# Nanobody replacements at the interface with a bacterial response regulator

A tyrosine, beside a glutamate in one of the target's loops, marks this site on a bacterial response regulator. The site also takes in acidic residues, a short strand, and a helix carrying a proline and a pair of arginines.

Target sequence: MSEQPIDQPNDPSLKQPISIVLIEDNPTDAELTIRALRRGRIGNNIQLLQDGAEALDFLFCRGEYTHRSMRNQPKVILLDLKLPRVSGLEVLRELKSDPRTQMIQLWC

Starting nanobody: QVQLQESGGGLVQAGGSLRLSCAASGRTDFVKTVGWFRQAPGKEREFVAAIILSDGSTKYVDSVKGRFTISRDNSKNTVYLEMNSLKPEDTAVYYCGARLGSMAYVYLPERYHYWGQGTQVTVSS

A model of the two together, with the target as the first chain:
Amino acid sequence: MSEQPIDQPNDPSLKQPISIVLIEDNPTDAELTIRALRRGRIGNNIQLLQDGAEALDFLFCRGEYTHRSMRNQPKVILLDLKLPRVSGLEVLRELKSDPRTQMIQLWC
Amino acid sequence: QVQLQESGGGLVQAGGSLRLSCAASGRTDFVKTVGWFRQAPGKEREFVAAIILSDGSTKYVDSVKGRFTISRDNSKNTVYLEMNSLKPEDTAVYYCGARLGSMAYVYLPERYHYWGQGTQVTVSS
């Protein structure tokens, strides 16, 4: 059993990839969702984002997320359409309108 | 659910020290960030310091840098705020808050979903 395939010595570009982004402002729903994903062994690196504005910053590498690369995107986005400030429909529209993000699997 | 309990507050003379504790219980495995905030009468809750539980990295408001140290003991699910060289303007109720997911925008109180009840710190001149 190998413990080394993703954490190679002396390569600073290697970071654990984010497998799932969960966009959910309700902490109870977020906890339930993350527990269900972990029980099903679906994604071992889950990024929770609690509003649409922060989600867009994260996914498009803006604001406090400018250190991120557009190459490091999740395999799946789980999106709650009922978000404060920036609605889930606006997040969906932005993701589907940009060729860099439009192919990410999205569940609403 | 996560429950947070602050302790260690009290009355201290200017120049003195206090150590606050934030003990977390419940489903703490999802908590990524713990922050300390404070609220003086008539003011909004303001950021003091935050710590990322996975790697121990920290952020401080400028007015406390060099005087306050945030630290963690993951085995006890507890975060500490060591406050040295206290000033009367540090007088406030101190709250700890917890975030489940994000390590960014840690200074924004609206991004924290669990809060303790607060502990009073009073610094007399």

Numbering runs sequentially along each chain, with no antibody scheme. All structures and binding effects here come from computation, and none has been measured.

At the start, the nanobody's CDR3 stretches from target Pro27 past Gln50, Asp51 and Glu54 to Glu64 and Tyr65. CDR1 lies against the helix bearing target Glu31, Ile34, Arg35 and Arg38, and CDR2 reaches target Glu64. Every replacement is in the nanobody, and each mutant is built on and compared with the baseline, the best design so far.

## 1. Phe30Leu/Ile52Val/Met103Leu

With Phe30Leu/Ile52Val/Met103Leu, interaction with the target is predicted to be strongly disfavoured. In the baseline, Phe30 of CDR1 rests against target Glu31, Ile34 and Arg38, while Ile52 and Met103 have no lasting contact. All three positions stay hydrophobic, yet the mutant cannot be placed reliably, and the contacts do not explain why.

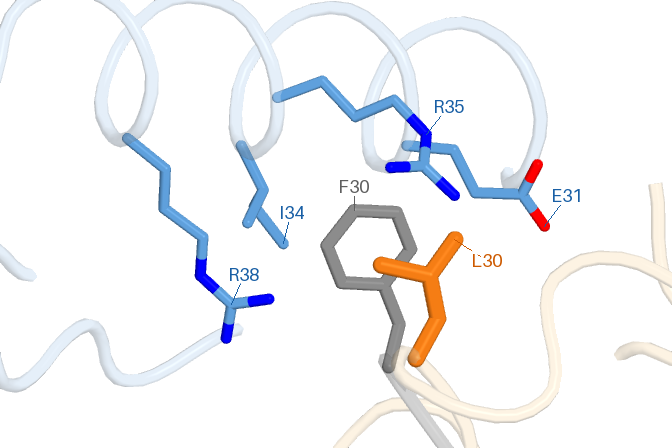
Phe30Leu overlaid on the baseline pose, with the old side chain gray, the new one orange, and target Glu31, Ile34, Arg35 and Arg38 blue. In every panel, a dashed line is a polar contact in that particular model; only those that persist from model to model count as bonds in the text.

## 2. Phe30Leu/Tyr105Arg/His113Tyr

The verdict on Phe30Leu/Tyr105Arg/His113Tyr is a large predicted loss, with no dependable binding mode. Tyr105 of CDR3 packs against target Glu54, Glu64 and Tyr65, and hydrogen-bonds to Asp57 and, through backbone atoms, Glu64. Arginine suits that acidity but lacks the ring. Position 30 also shrinks, and a bulkier side chain replaces His113, which bonds to target Gln50 and the Asp25 backbone.

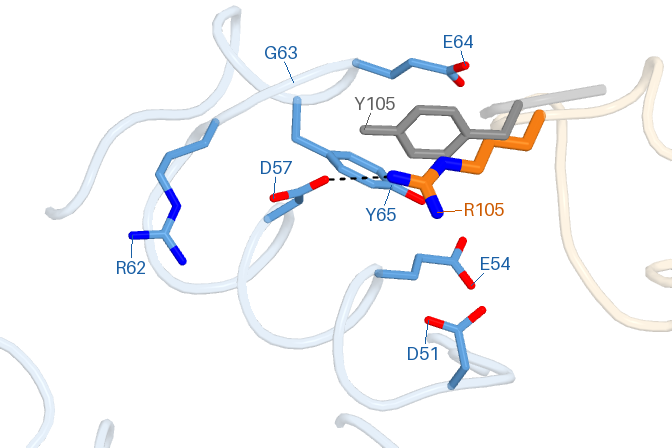
Tyr105Arg with target Glu54, Asp57, Glu64 and Tyr65.

## 3. Ser102Arg/Tyr107Val/Tyr114Phe

Here Ser102Arg/Tyr107Val/Tyr114Phe sharply lowers predicted binding. Each replacement removes a CDR3 hydroxyl from a hydrogen-bonding residue: Ser102 bonds to target Glu54 and Tyr65, Tyr107 to Glu64, and Tyr114 to Glu31. Their combined loss may be why the mutant finds no settled position.

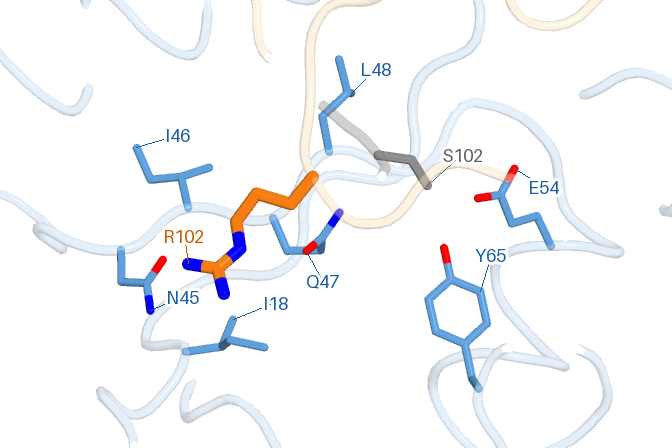
Ser102Arg overlaid on the baseline pose, near target Gln47, Glu54 and Tyr65.

## 4. Ile52Ala/Gly101Ala/Arg111Lys

Applied to this binder, Ile52Ala/Gly101Ala/Arg111Lys is predicted to benefit binding. Gly101 made a backbone hydrogen bond to target Gln47; alanine instead packs against Gln50. Lys111 keeps the salt bridges to target Asp51 and Glu54, gains a backbone hydrogen bond with Gln50, and no longer sits close to the like-charged target Arg85. Position 52 remains out of contact.

Closer engagement of target Gln50 and less repulsion plausibly outweigh what goes: the bonds from Arg99 and Ser102 to target Glu54, and Phe30's packing on target Arg38. All three replacements enter the baseline.

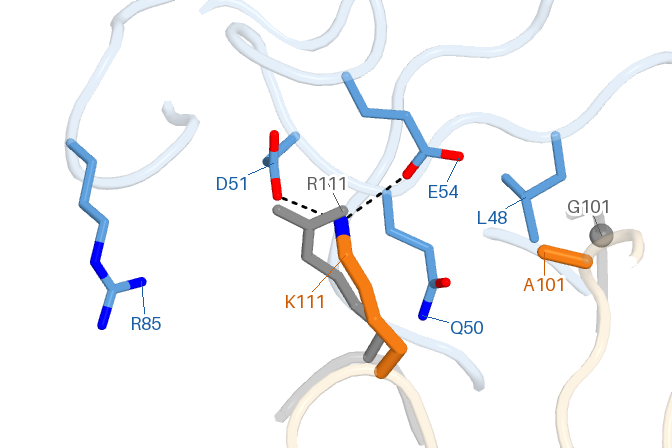
Arg111Lys and Gly101Ala with target Gln50, Asp51, Glu54 and Arg85.

## 5. Phe30Glu/Asp55Tyr/Tyr114Leu

Under Phe30Glu/Asp55Tyr/Tyr114Leu, binding is expected to be heavily disfavoured, and no reliable complex emerges. Phe30 now lies on target Glu31, Ile34 and Arg35. Glutamate might pair with the arginine, but it brings charge to a hydrophobic residue and another acid. Leucine also removes the Tyr114 ring from target Pro27; Asp55 has no regular partner.

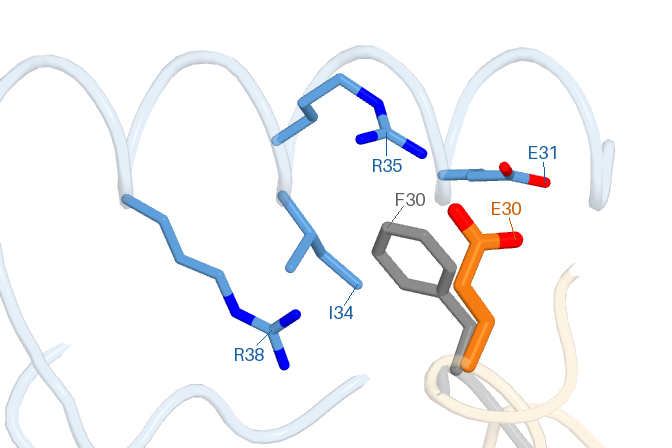
Phe30Glu overlaid on the baseline pose, beside target Glu31, Ile34, Arg35 and Arg38.

## 6. Ala101Ser/Ala104Gly/Tyr105Ile

Ala101Ser/Ala104Gly/Tyr105Ile returns a verdict of substantial predicted loss. Serine makes the contact with target Gln50 more polar, and glycine deletes the methyl that meets target Tyr65. Isoleucine offers neither the flat face nor the hydroxyl of Tyr105. Thinner packing on the target loop could explain why the mutant has no trustworthy placement.

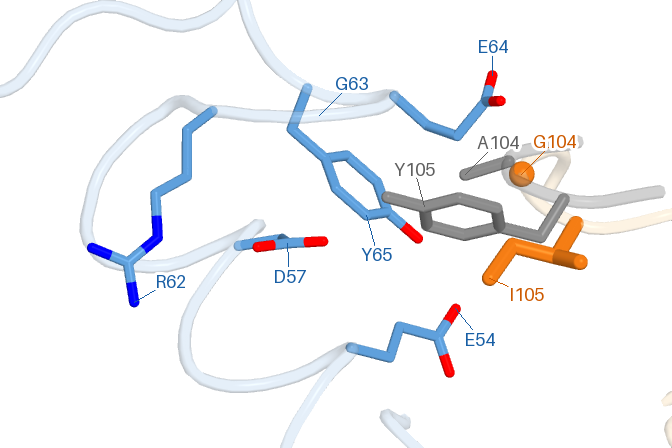
Tyr105Ile and Ala104Gly with target Glu54, Asp57, Glu64 and Tyr65.

## 7. Phe30Ile/Arg99His/Ser102Asn/Tyr114Phe

Predicted binding falls steeply with Phe30Ile/Arg99His/Ser102Asn/Tyr114Phe, and the docking is uncertain. Arg99 hydrogen-bonds to target Gln50, which the shorter histidine may not reach. Isoleucine changes the shape presented to the target helix. Ser102 only grazes target Gln47, and phenylalanine keeps a ring for target Pro27, so no single cause stands out.

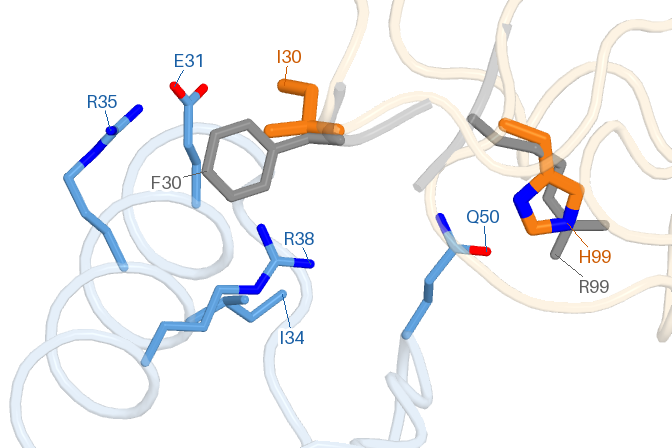
Phe30Ile and Arg99His overlaid on the baseline pose, with target Glu31, Ile34, Arg35 and Gln50.

## 8. Arg99Glu/Leu100Met/Lys111Ser

Arg99Glu/Leu100Met/Lys111Ser is predicted to be highly detrimental, leaving no credible arrangement. Serine cannot make Lys111's salt bridges to target Asp51 and Glu54, and glutamate reverses the charge beside target Gln50. Making CDR3 less positive near these acids is a likely cause, though methionine also alters the side chain resting on target Pro27.

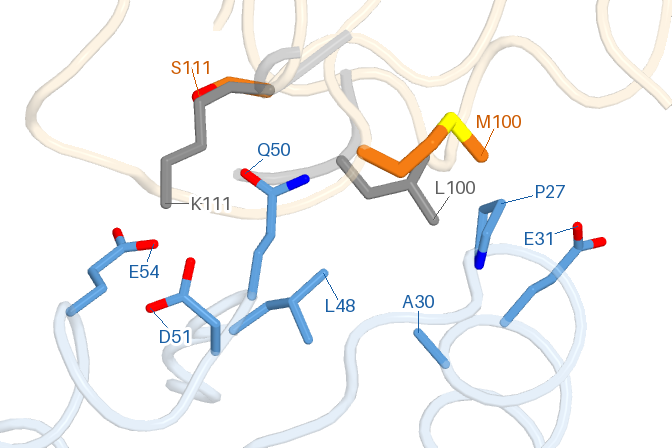
Lys111Ser and Leu100Met overlaid on the baseline pose, with target Pro27, Gln50, Asp51 and Glu54.

## 9. Lys59Tyr/Arg99Ile/Ala101His/Ala104Gly

With Lys59Tyr/Arg99Ile/Ala101His/Ala104Gly, modelled interaction is strongly disfavoured and the binding mode is unresolved. Tyrosine cannot form the CDR2 salt bridge to target Glu64. At target Gln50, isoleucine has no side-chain donor to replace Arg99's, and histidine may crowd the space Ala101 fills. Glycine again removes the methyl facing target Tyr65.

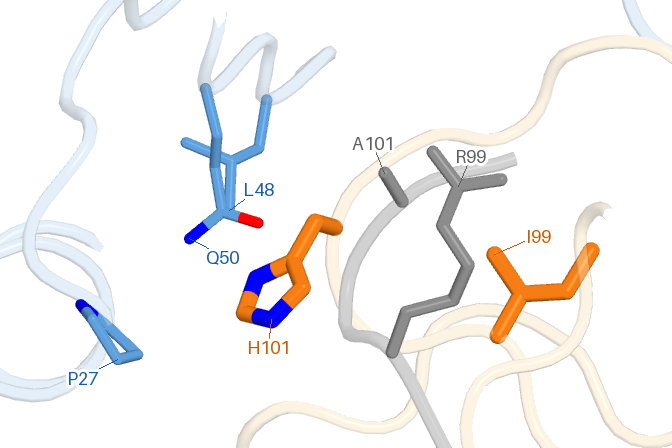
Ala101His and Arg99Ile with target Pro27, Leu48 and Gln50.

## 10. Ser54Ala/Tyr105Gly/Tyr114Lys

For Ser54Ala/Tyr105Gly/Tyr114Lys, the computed verdict is a major loss, with no convincing placement. The nanobody's Ser54 makes no consistent contact, so suspicion falls on the tyrosines. Glycine removes the whole side chain lying against target Glu54, Glu64 and Tyr65, while lysine puts a flexible, charged chain where a ring meets target Pro27.

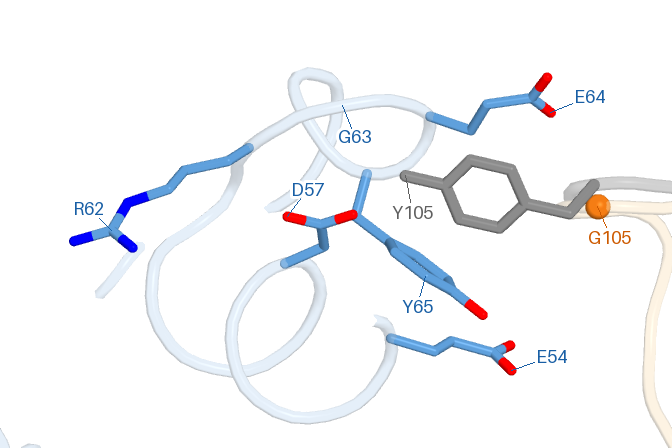
Tyr105Gly overlaid on the baseline pose, with target Glu54, Asp57, Glu64 and Tyr65.

## 11. Ala104Ser/Tyr105Asp/Tyr114His

Here Ala104Ser/Tyr105Asp/Tyr114His greatly weakens predicted binding, and the mutant does not dock dependably. Aspartate at 105 would face target Glu54, Asp57 and Glu64, probably trading packing for repulsion. The other replacements make the contacts with target Tyr65 and Pro27 more polar.

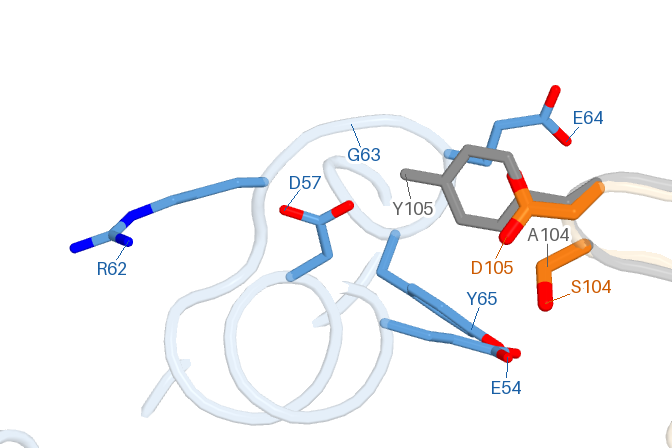
Tyr105Asp and Ala104Ser overlaid on the baseline pose, with target Glu54, Asp57, Glu64 and Tyr65.

## 12. Phe30Leu/Val31Leu/Arg99Lys

On this baseline, Phe30Leu/Val31Leu/Arg99Lys is expected to help binding. Leu30 covers target Glu31, Ile34 and Arg35 as phenylalanine did, Lys99 keeps the hydrogen bond to target Gln50, and Leu31 stays clear of the target. Arg27 gains packing on target Arg35 and Ala101 on target Leu48, while Tyr107 loses its bond to target Glu64.

The gain may reflect a snugger overall fit. Phe30Leu also appears in mutants 1 and 2, so their losses probably arise from its companions or the earlier background. These three replacements are carried forward.

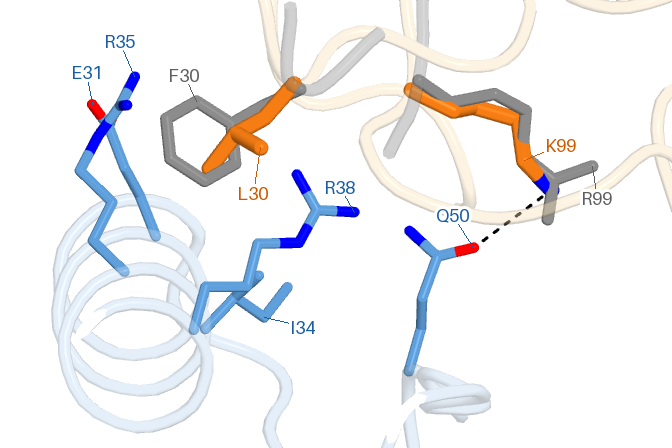
Phe30Leu and Arg99Lys with target Glu31, Ile34, Arg35 and Gln50.

## 13. Lys59Leu/Tyr105Ile/Lys111Ser

Under Lys59Leu/Tyr105Ile/Lys111Ser, the prediction turns strongly unfavourable, with no well-defined complex. The lysines supply the salt bridges to target Glu64, Asp51 and Glu54, and Tyr105 bonds to target Asp57. Removing partners from across this acidic surface probably leaves too little to orient the nanobody.

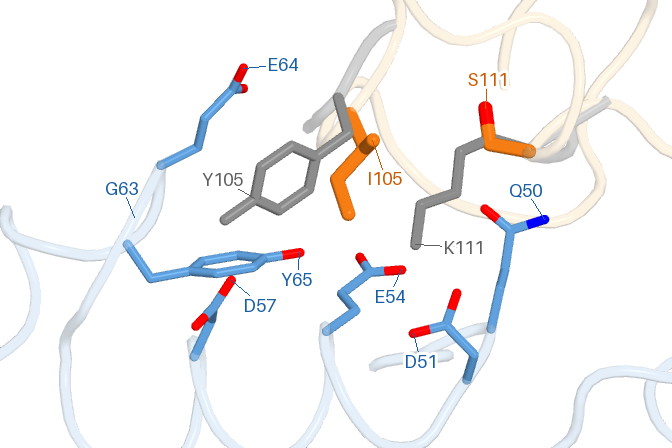
Tyr105Ile and Lys111Ser overlaid on the baseline pose, with target Asp51, Glu54, Asp57 and Glu64.

## 14. Arg27Gln/Lys32Trp/His113Gly

The verdict on Arg27Gln/Lys32Trp/His113Gly is a predicted loss. Gln27 escapes the like-charge contact with target Arg35 and makes a backbone hydrogen bond with it, but gives up a salt bridge to target Glu31. Trp32 packs against target Gln47, whereas lysine only brushed Ile46. Gly113 scarcely reaches target Pro27, and Leu100 shifts from that proline to target Ala30.

Leu30 gains target Arg38 and Tyr114 bonds to target Glu31, but these additions apparently do not repay the lost bridge and proline packing.

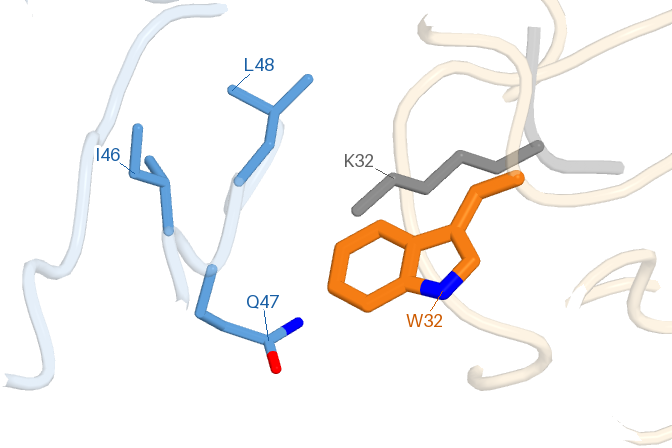
Lys32Trp with target Ile46, Gln47 and Leu48.

## 15. Thr58Ala/Met103Leu/Val106Ala/His113Asp

Here Thr58Ala/Met103Leu/Val106Ala/His113Asp raises predicted binding. Asp113 packs against target Pro27 as histidine did, so a ring seems unnecessary there. Leu103, like methionine, only skims target Glu64, and positions 58 and 106 have no persistent contact before or after. The contacts leave the gain unexplained. All four replacements join the baseline.

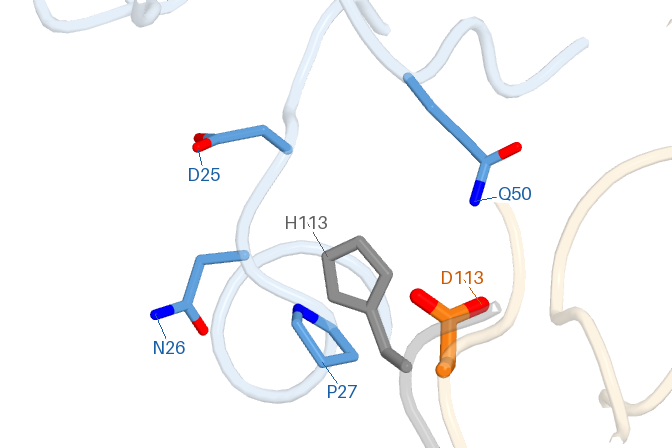
His113Asp with target Asp25, Asn26, Pro27 and Gln50.

## 16. Leu30Trp/Ser102Gly/Tyr105Ile

Applied together, Leu30Trp/Ser102Gly/Tyr105Ile is predicted to harm binding severely, with no reliable placement. Tryptophan may be too large against target Glu31, Ile34 and Arg35, and glycine may loosen CDR3 where Ser102 grazes target Gln47 and Tyr65. Tyr105Ile again removes the ring and hydroxyl; its repeated poor showing with different companions makes it the leading suspect.

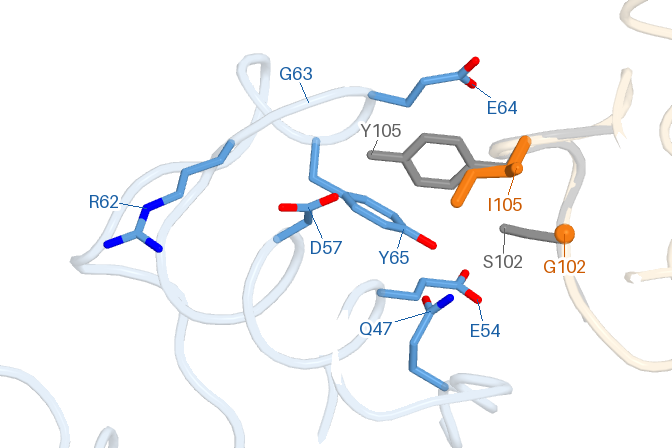
Tyr105Ile and Ser102Gly overlaid on the baseline pose, with target Gln47, Glu54, Glu64 and Tyr65.

## 17. Arg27Lys/Leu100Pro/Tyr114Phe

With Arg27Lys/Leu100Pro/Tyr114Phe, interaction is expected to be far less favourable, and the pose is in doubt. Lysine preserves the charge that pairs with target Glu31. Proline shortens the side chain meeting target Pro27 and may distort CDR3. Tyr114 now has only marginal contact with target Pro27 and Glu31, yet every mutant replacing it fares badly, so it could have a structural role.

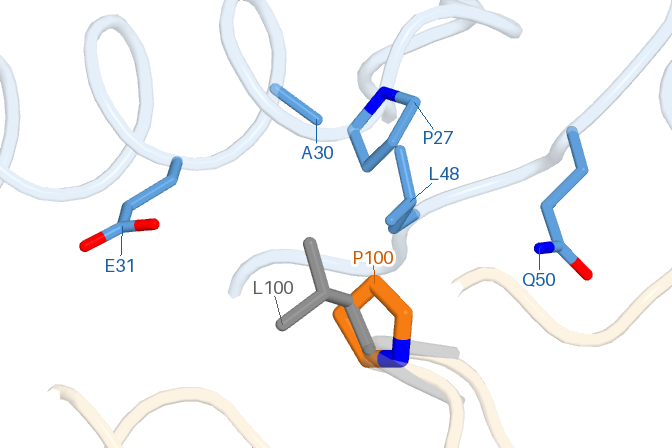
Leu100Pro overlaid on the baseline pose, with target Pro27, Ala30, Glu31 and Leu48.

## 18. Lys99Arg/Ala101Gly/Lys111Arg

Lys99Arg/Ala101Gly/Lys111Arg, which restores three starting residues, is judged a predicted loss. Arg99 no longer hydrogen-bonds to target Gln50, and Gly101 gives up packing on target Leu48 and Gln50. Arg111 keeps both salt bridges but loses its hold on Gln50.

New contacts from Leu100 to target Leu48, Tyr107 to Glu64 and Asp113 to Gln50 evidently fall short. Since the charges are unchanged, the result suggests that fit around target Gln50 matters, and it supports Lys99, Ala101 and Lys111 as a group.

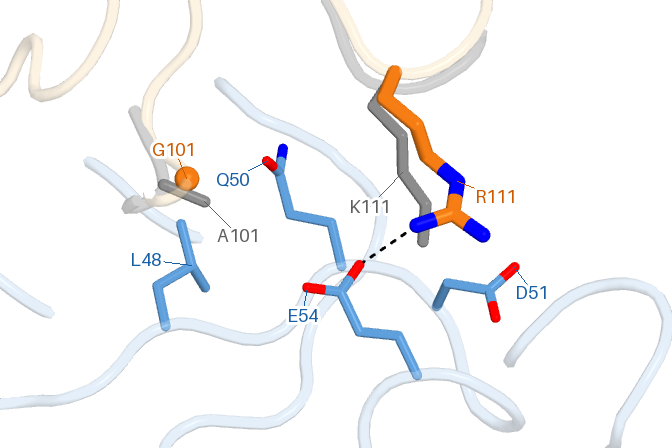
Lys111Arg and Ala101Gly with target Leu48, Gln50, Asp51 and Glu54.

## 19. Lys59His/Ser102Tyr/Tyr107Asn

Here Lys59His/Ser102Tyr/Tyr107Asn cuts predicted binding sharply. His59 loses the salt bridge to target Glu64, which position 107 hardly contacts with either side chain. Tyr102 reaches target Pro12, outside the main site. Meanwhile Lys32 loses its bond to the target Ile46 backbone, Ala101 its packing on Leu48, and Lys111 its packing on Gln50. The missing bridge and a bulky residue unseating CDR3 could both contribute.

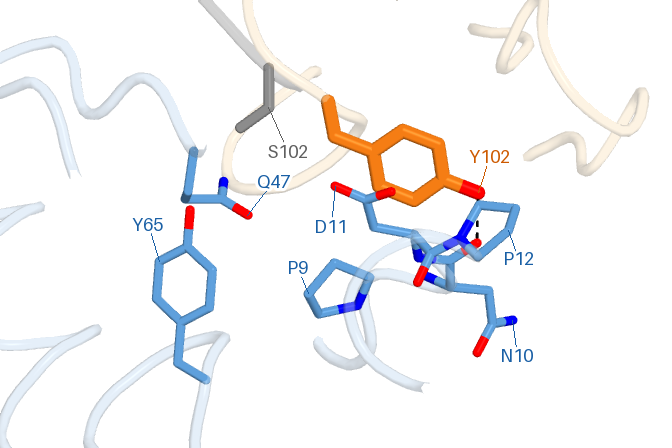
Ser102Tyr with target Pro12, Gln47 and Tyr65.

## What this target wants from a binder

The best design is mutant 15, which includes the replacements from mutants 4 and 12. It is predicted to bind far better than the starting nanobody, although its modelled interface carries only moderate confidence.

Final nanobody: QVQLQESGGGLVQAGGSLRLSCAASGRTDLLKTVGWFRQAPGKEREFVAAIALSDGSAKYVDSVKGRFTISRDNSKNTVYLEMNSLKPEDTAVYYCGAKLASLAYAYLPEKYDYWGQGTQVTVSS

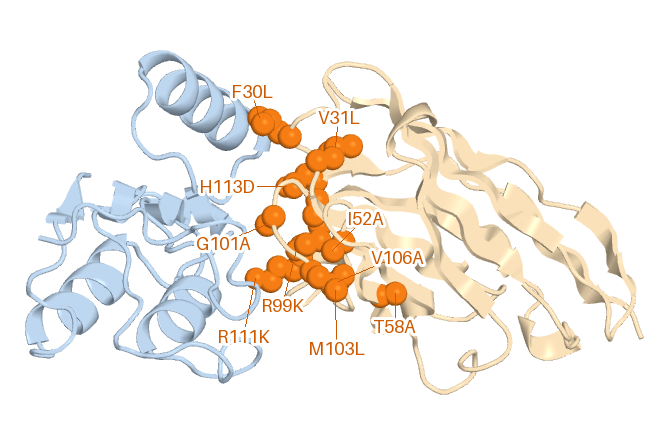
The final complex, with the target pale blue, the nanobody pale orange, and side chains that differ from the start as orange spheres.

No replacement is tested alone, so these preferences are inferred from combinations. The predictions favour tyrosine at nanobody position 105, packing against target Glu54, Glu64 and Tyr65 and bonding to Asp57, with alanine beside it at 104. They favour positive partners for the target's acids: Lys59 for Glu64, Lys111 for Asp51 and Glu54, and Arg27 for Glu31. Around target Gln50, the preferred set is Lys99, a compact Ala101 and Lys111.

On the target helix, the models favour a hydrophobic residue such as leucine at nanobody position 30, against Ile34, while the nanobody's Asp29 pairs with target Arg35. Target Pro27 is covered by Leu100 and by a side chain at 113, where aspartate serves.

The predictions argue against replacing the nanobody's Tyr105 or Tyr114, removing the charge at 59 or 111, introducing acids at 30, 99 or 105, and putting bulky residues at 101 or 102. They favour modest changes that keep the salt bridges and refine the fit.